# Side chains at the interface of a minibinder and an ArsR family regulator

The target is an ArsR family transcriptional regulator from Desulfovibrio.

Target sequence: MSHNEEFQRKAAEDRRLVILRFLDEEDDGLMSVSLMQDALAMMAHRVSRARVLEDAAYLERLGLLKIEYMGDVPLLRLTARGEETARGLATAPGVKRPRRGE

Starting binder sequence: EPTWREAYRAFRAARNVYLAANGGEPAPEDEDDDGTEDGVSRRTAEFARAYARELERRGEENLTPEERVQLRFVRDFVRSYRERQ

The predicted pose of the binder on its target:
């Protein structure tokens, strides 16, 4: 595995944990993909909307969130398993494990 | 508070200040982002700059500890964005 491939893999793992954490901060666990894209940029994850949807699809396959639609607008809803993963109570492949004090 | 939670709260506060200054609603033009990294970075920097200005206008001595942390986050974001231009 090249250094660039390892960097991209770790970046995606970190970004996925951040997605789950941001959803967990919302009372209803719900956020539009557009808002998530903006929030991720604040954490230095400046990624396209397509990349956010790609990560969301990955997380949905693991049962950590659901992609829902309000009309044409894609929304992300955290599941119970996703909540546990965000809080470090469970682990998931391709999602960074939280460090102490993070 | 974890650093990521503080950053997220700074983001939410920054966006709220920006929306209040621009009519109170996420306008359809908030959907004018093209979904690209550059467009998102520019919009997020606008949010961060608006919040930093608001907090600075109130005076740093009048900020809560949380607001002081948020000011640091949004200032750092704006500085980083300018350096990439």

All structures, and all judgments of whether an edit strengthens, weakens or preserves binding, are computed rather than measured.

## The helical face and its rim

Would histidine in place of the binder's Phe11, with glutamine in place of Val40, mature affinity? No, predicted affinity erodes. Phe11 lies against target Leu35, Asp38, Ala39 and Met42, and the more polar histidine loses Leu35. Gln40 adds hydrogen bonds to target Ser34 and Asp38. The lost packing may outweigh these, but neither edit is tested alone.

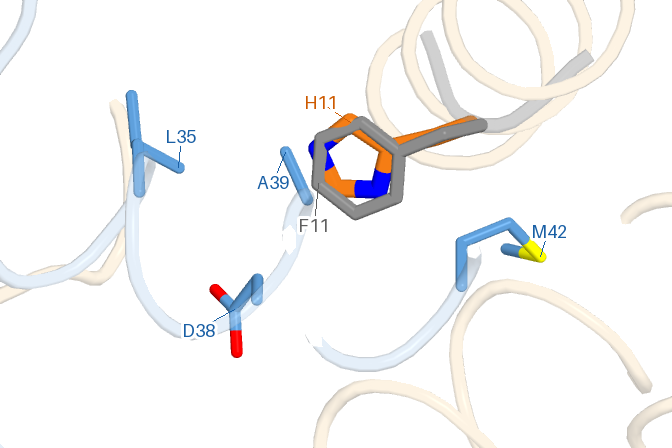
Histidine (orange) in place of Phe11 (gray), with target Leu35, Asp38, Ala39 and Met42 (blue). Dashes in these pictures mark polar contacts in a single prediction; the text goes by what most predictions agree on, which may be fewer bonds.

Is binding lower or higher with glutamine in place of Trp4? Lower, by prediction. This first-helix tryptophan spans target Arg21, Phe22, Glu25 and Met43. Glutamine keeps Met43 and hydrogen-bonds to Arg21, apparently a poor exchange for a broad ring.

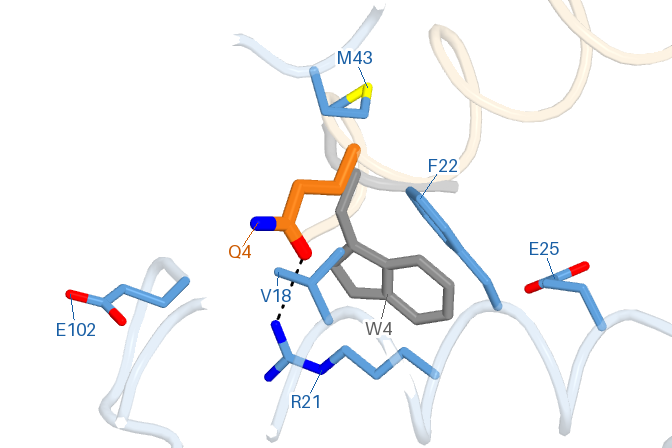
Glutamine in place of Trp4, near target Arg21, Phe22, Glu25 and Met43.

Is histidine in place of Thr44 expected to bind less well than the baseline, the best design so far? Yes, weaker binding is predicted. This second-helix threonine sits against target Ala41 and Met42. The variant cannot be placed reliably on the target, so crowding by the ring is only a possibility.

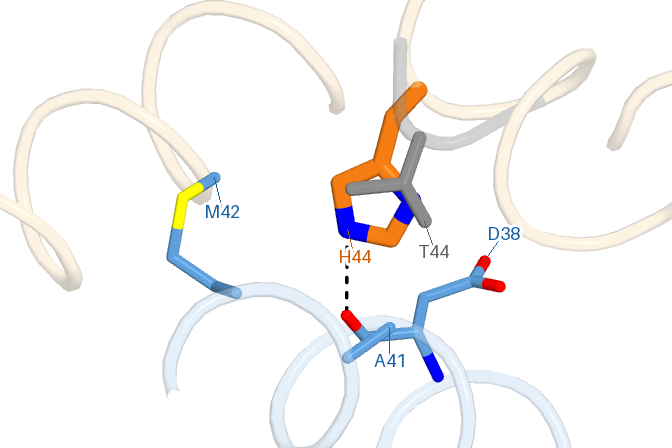
Histidine in place of Thr44, near target Asp38, Ala41 and Met42.

What happens with proline in place of Arg84? Predicted binding increases, and this becomes the baseline. On the third helix, Arg84 rests against the similarly charged target Arg46, whereas proline has no lasting contact. Binder Val40 and Arg43 also gain packing against target Asp38. The contacts do not settle which change matters.

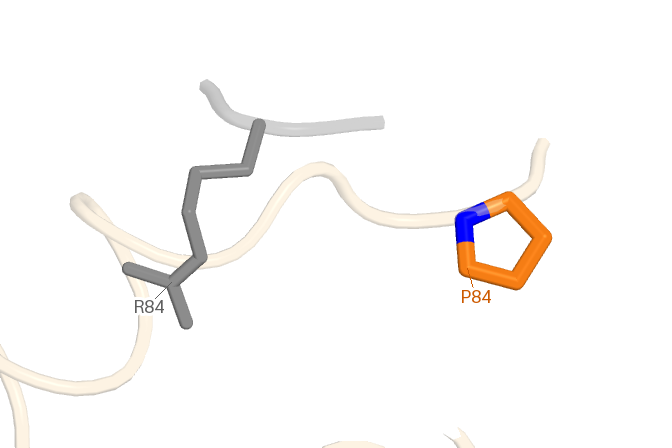
Proline in place of Arg84, with the old binder laid onto the new pose.

## Aromatic side chains and their neighbors

Does lysine in place of Phe47 count as affinity maturation? No, computed affinity falls. The second-helix ring leans on target Asp38, and lysine forms a salt bridge there instead. That bridge may not repay the lost packing and the cost of drawing charges away from water.

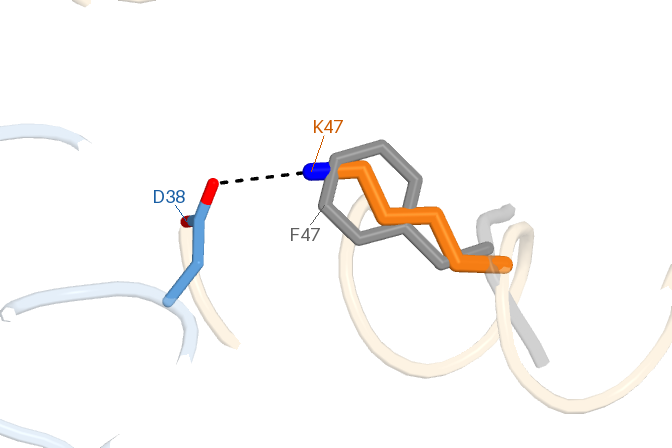
Lysine in place of Phe47, beside target Asp38.

Does valine in place of Phe47 leave binding lower or higher? Lower, as modelled. Valine is nonpolar but makes no consistent contact with target Asp38. Both trials at this position suggest that the ring's reach and shape help this baseline.

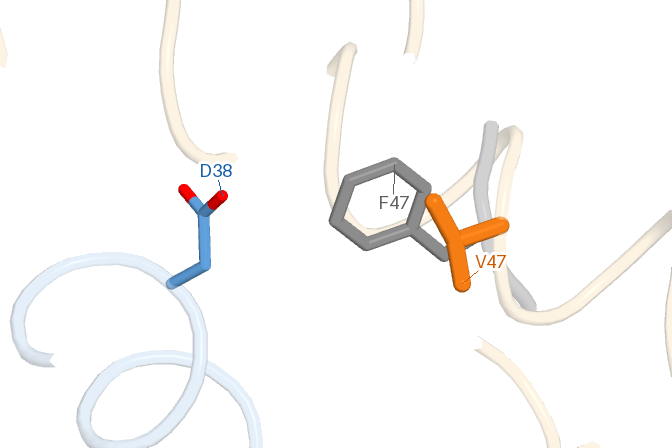
Valine in place of Phe47, with target Asp38.

Should we expect tyrosine in place of Trp4 to bind less well than the baseline? Yes, weaker binding is predicted. Tyrosine keeps target Arg21 and Met43 and reaches Val18, but gives up Phe22 and Glu25. Being aromatic seems insufficient without the breadth of tryptophan.

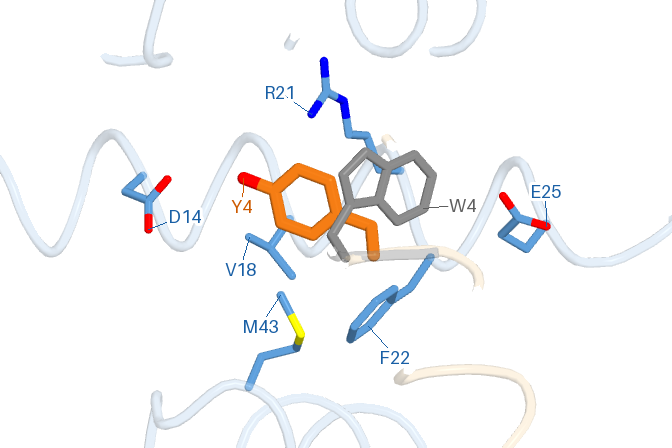
Tyrosine in place of Trp4, near target Val18, Arg21, Phe22, Glu25 and Met43.

Suppose asparagine goes in place of Phe77: what follows? Predicted binding decreases. Both residues meet target Met42 from the third helix, but the binder shifts. Its Gly35 loses backbone hydrogen bonds to target Gln37 and Arg49, and its Glu37 leaves target Arg46. A polar amide may sit poorly against methionine.

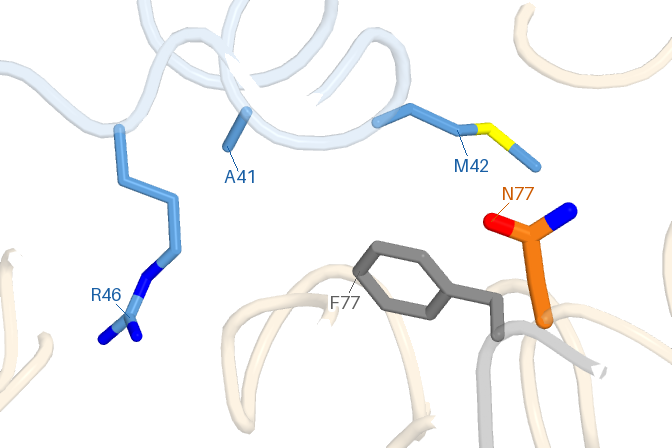
Asparagine in place of Phe77, near target Ala41, Met42 and Arg46.

Would isoleucine in place of Ala7 be an affinity-maturing edit? Yes, predicted affinity rises greatly, and the edit is carried forward. Alanine touches only target Met43, while isoleucine reaches Met42 too. The larger hydrophobic side chain probably fills space between the first helix and these methionines.

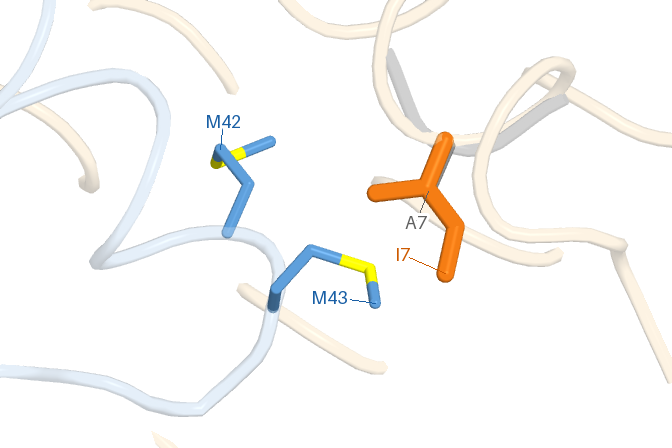
Isoleucine in place of Ala7, beside target Met42 and Met43.

## Around the target's acidic residues and methionines

Is binding lower or higher with alanine in place of Val40 and arginine in place of Pro84? Higher, by prediction, and both edits join the baseline. On the second helix, Ala40 keeps target Gln37 but releases Asp38, while Arg84 returns beside target Arg46. In the binder's loop, Asp33 gains a salt bridge to target Arg49, and Thr36 a backbone hydrogen bond to target Gln37. Alanine might let the loop settle, but this trial cannot apportion credit.

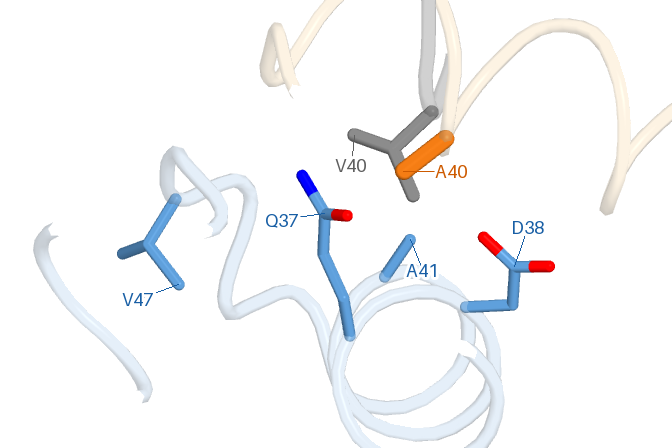
Alanine in place of Val40, near target Gln37, Asp38, Ala41 and Val47.

Would one anticipate a loss from lysine in place of Arg5? No, comparable binding is expected, and the baseline stands. Arginine lies along target Glu25 and forms a salt bridge with it, while lysine only grazes it. That first-helix bridge seems to contribute little.

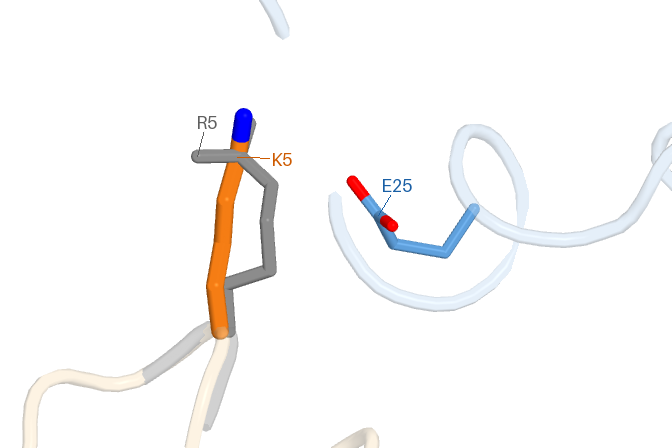
Lysine in place of Arg5, beside target Glu25.

What becomes of binding with isoleucine in place of both Thr44 and Phe77? It is predicted to stay put, and neither edit is kept. Ile44 trades a hydrogen bond to the backbone of target Asp38 for packing against Asp38 and Ala41, retaining Met42. Ile77 loses target Ala41 and scarcely reaches Met42. The effects could be small or could cancel.

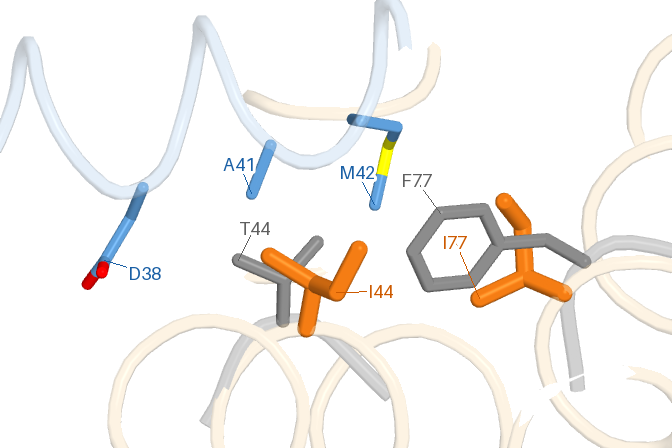
Isoleucine in place of Thr44 and Phe77, near target Asp38, Ala41 and Met42.

Does valine in place of Phe77 mature affinity? No, computed affinity stays flat, so phenylalanine remains. The ring covers target Ala41 and Met42, whereas valine merely brushes Met42. Set beside asparagine and isoleucine, this suggests that nonpolar character matters more here than size.

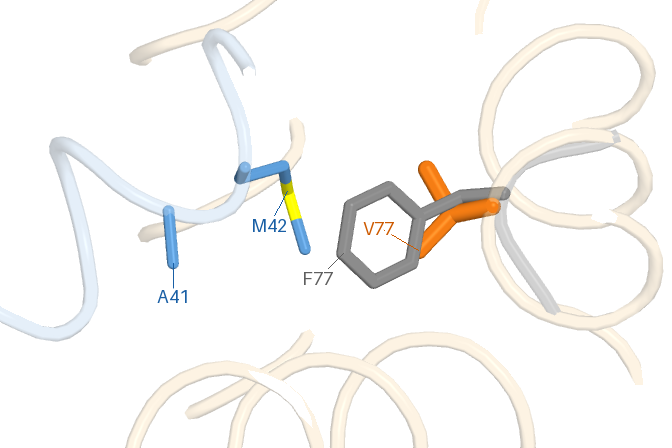
Valine in place of Phe77, near target Ala41 and Met42.

Does binding fall or rise with glutamine in place of Tyr8 and aspartate in place of Arg43? It is predicted to fall steeply. Tyr8, on the first helix, contacts target Phe22, Glu25, Met31 and Ala39 and hydrogen-bonds to Glu26. Arg43, on the second, forms a salt bridge with target Asp38. Losing the ring or setting acid against acid could each hurt, but no trustworthy bound arrangement emerges.

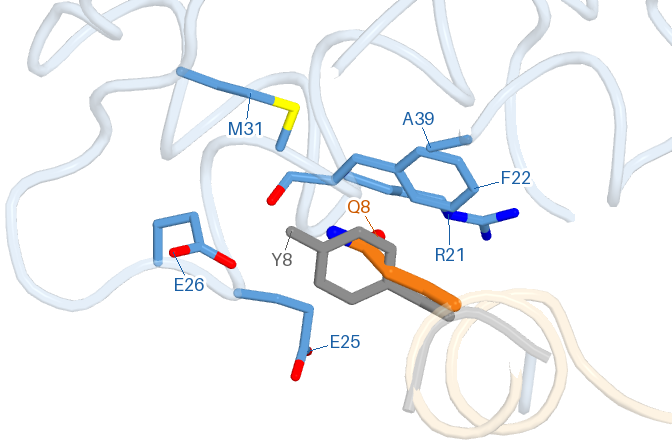
Glutamine in place of Tyr8, laid onto the earlier design's pose, near target Phe22, Glu25, Glu26, Met31 and Ala39.

On the present baseline, is histidine in place of Thr44 expected to weaken binding? Yes, much weaker binding is predicted. Threonine hydrogen-bonds to the backbone of target Asp38 and touches Met42, while the histidine variant's placement is again uncertain. Since isoleucine is tolerated in a paired edit, ring shape seems a likelier problem than the missing hydroxyl.

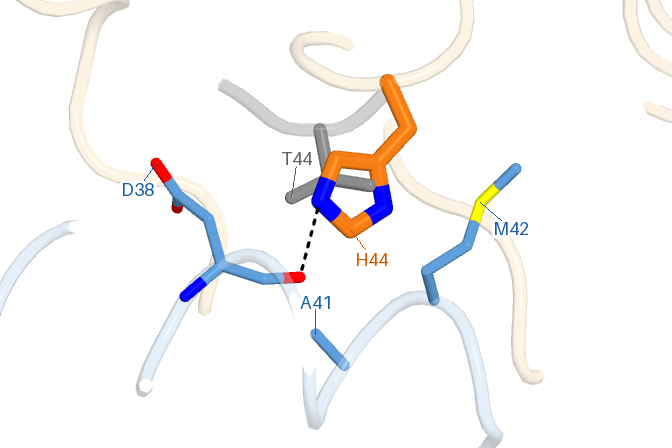
Histidine in place of Thr44, with target Asp38, Ala41 and Met42.

## The periphery

What does alanine in place of Arg57 do to binding? Modelled binding holds steady, and the baseline is unchanged. Neither side chain engages the target consistently from this part of the second helix, which probably explains the indifference.

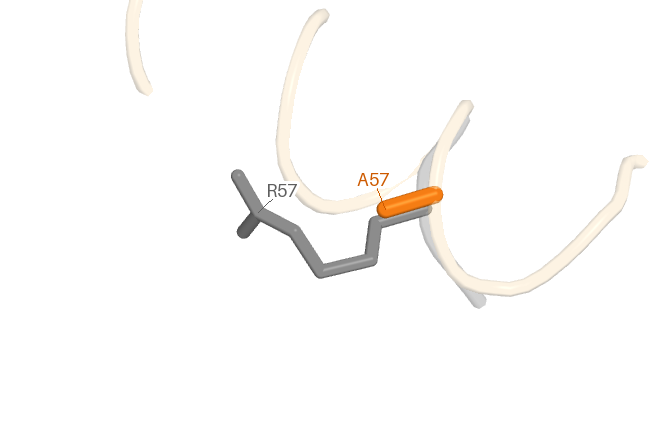
Alanine in place of the binder's Arg57.

Would aspartate in place of Arg84 mature affinity? No, predicted affinity is level, and arginine stays. Aspartate removes the positive charge near target Arg46 but forms no stable contact itself. Relief of repulsion alone is therefore a doubtful explanation for the earlier proline result.

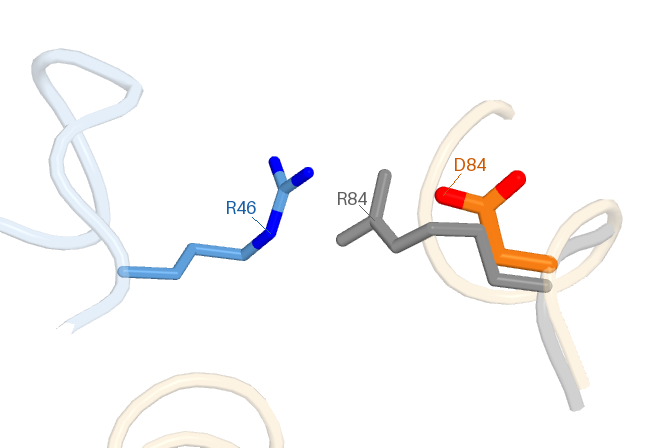
Aspartate in place of Arg84, with target Arg46.

## Along the first helix

Is binding lower or higher with asparagine in place of Trp4 and phenylalanine in place of Tyr8? Lower, by prediction. Asn4 retains only target Met43, and Phe8 only target Phe22 and Glu25, with no hydrogen bond to Glu26. Thinner packing across both positions plausibly explains the decline.

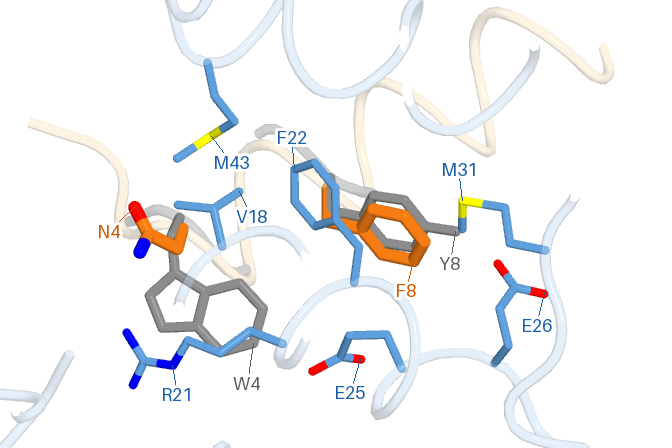
Asparagine in place of Trp4 and phenylalanine in place of Tyr8, near target Arg21, Phe22, Glu25, Glu26 and Met43.

Is weaker binding predicted for phenylalanine in place of Tyr8 with valine in place of Arg15? No, similar binding is expected, and the baseline holds. Phe8 loses target Ala39 and the hydrogen bond but still meets Phe22, Glu25, Glu26 and Met31. Val15 hardly reaches target Leu35, where arginine rests. Tyrosine's hydroxyl appears dispensable here, pointing to the loss of Trp4 as the likelier trouble in the preceding trial.

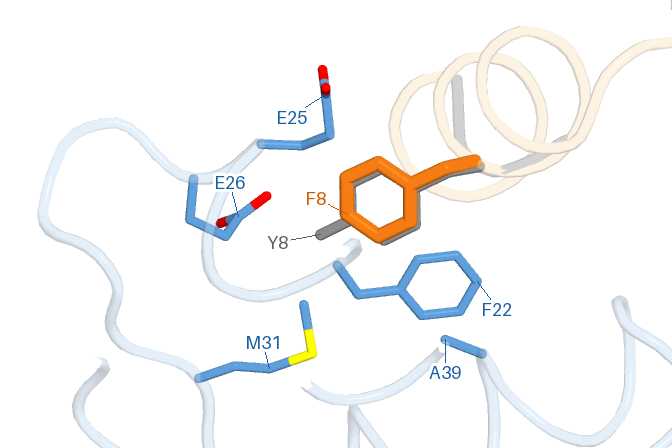
Phenylalanine in place of Tyr8, near target Phe22, Glu25, Glu26, Met31 and Ala39.

## The whole interface

The best design in the series has isoleucine in place of Ala7 and alanine in place of Val40. Its interface is modelled with confidence, and it is predicted to bind far better than the start.

Its sequence: EPTWREIYRAFRAARNVYLAANGGEPAPEDEDDDGTEDGASRRTAEFARAYARELERRGEENLTPEERVQLRFVRDFVRSYRERQ

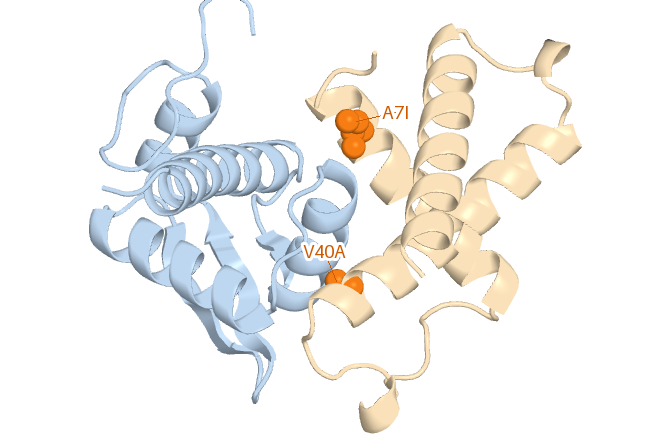
The final complex, with the target pale blue, the binder pale orange, and binder Ile7 and Ala40 as orange spheres.

What, then, does this target want? The predictions favor broad hydrophobic coverage from the binder's first helix: tryptophan at 4, isoleucine at 7 against target Met42 and Met43, and, on the evidence of paired edits, an aromatic ring at 8 and phenylalanine at 11.

Elsewhere on the binder, they favor a branched side chain such as threonine at 44, phenylalanine at 47 and a nonpolar residue at 77. Less certainly, they favor alanine at 40 and arginine at 43, facing target Gln37 and Asp38. Binder positions 5, 15, 57 and 84 tolerate the replacements tried. The predictions argue against histidine at 44, a smaller side chain at 4, and trading aromatic packing for a polar group, even one that gains a hydrogen bond or salt bridge.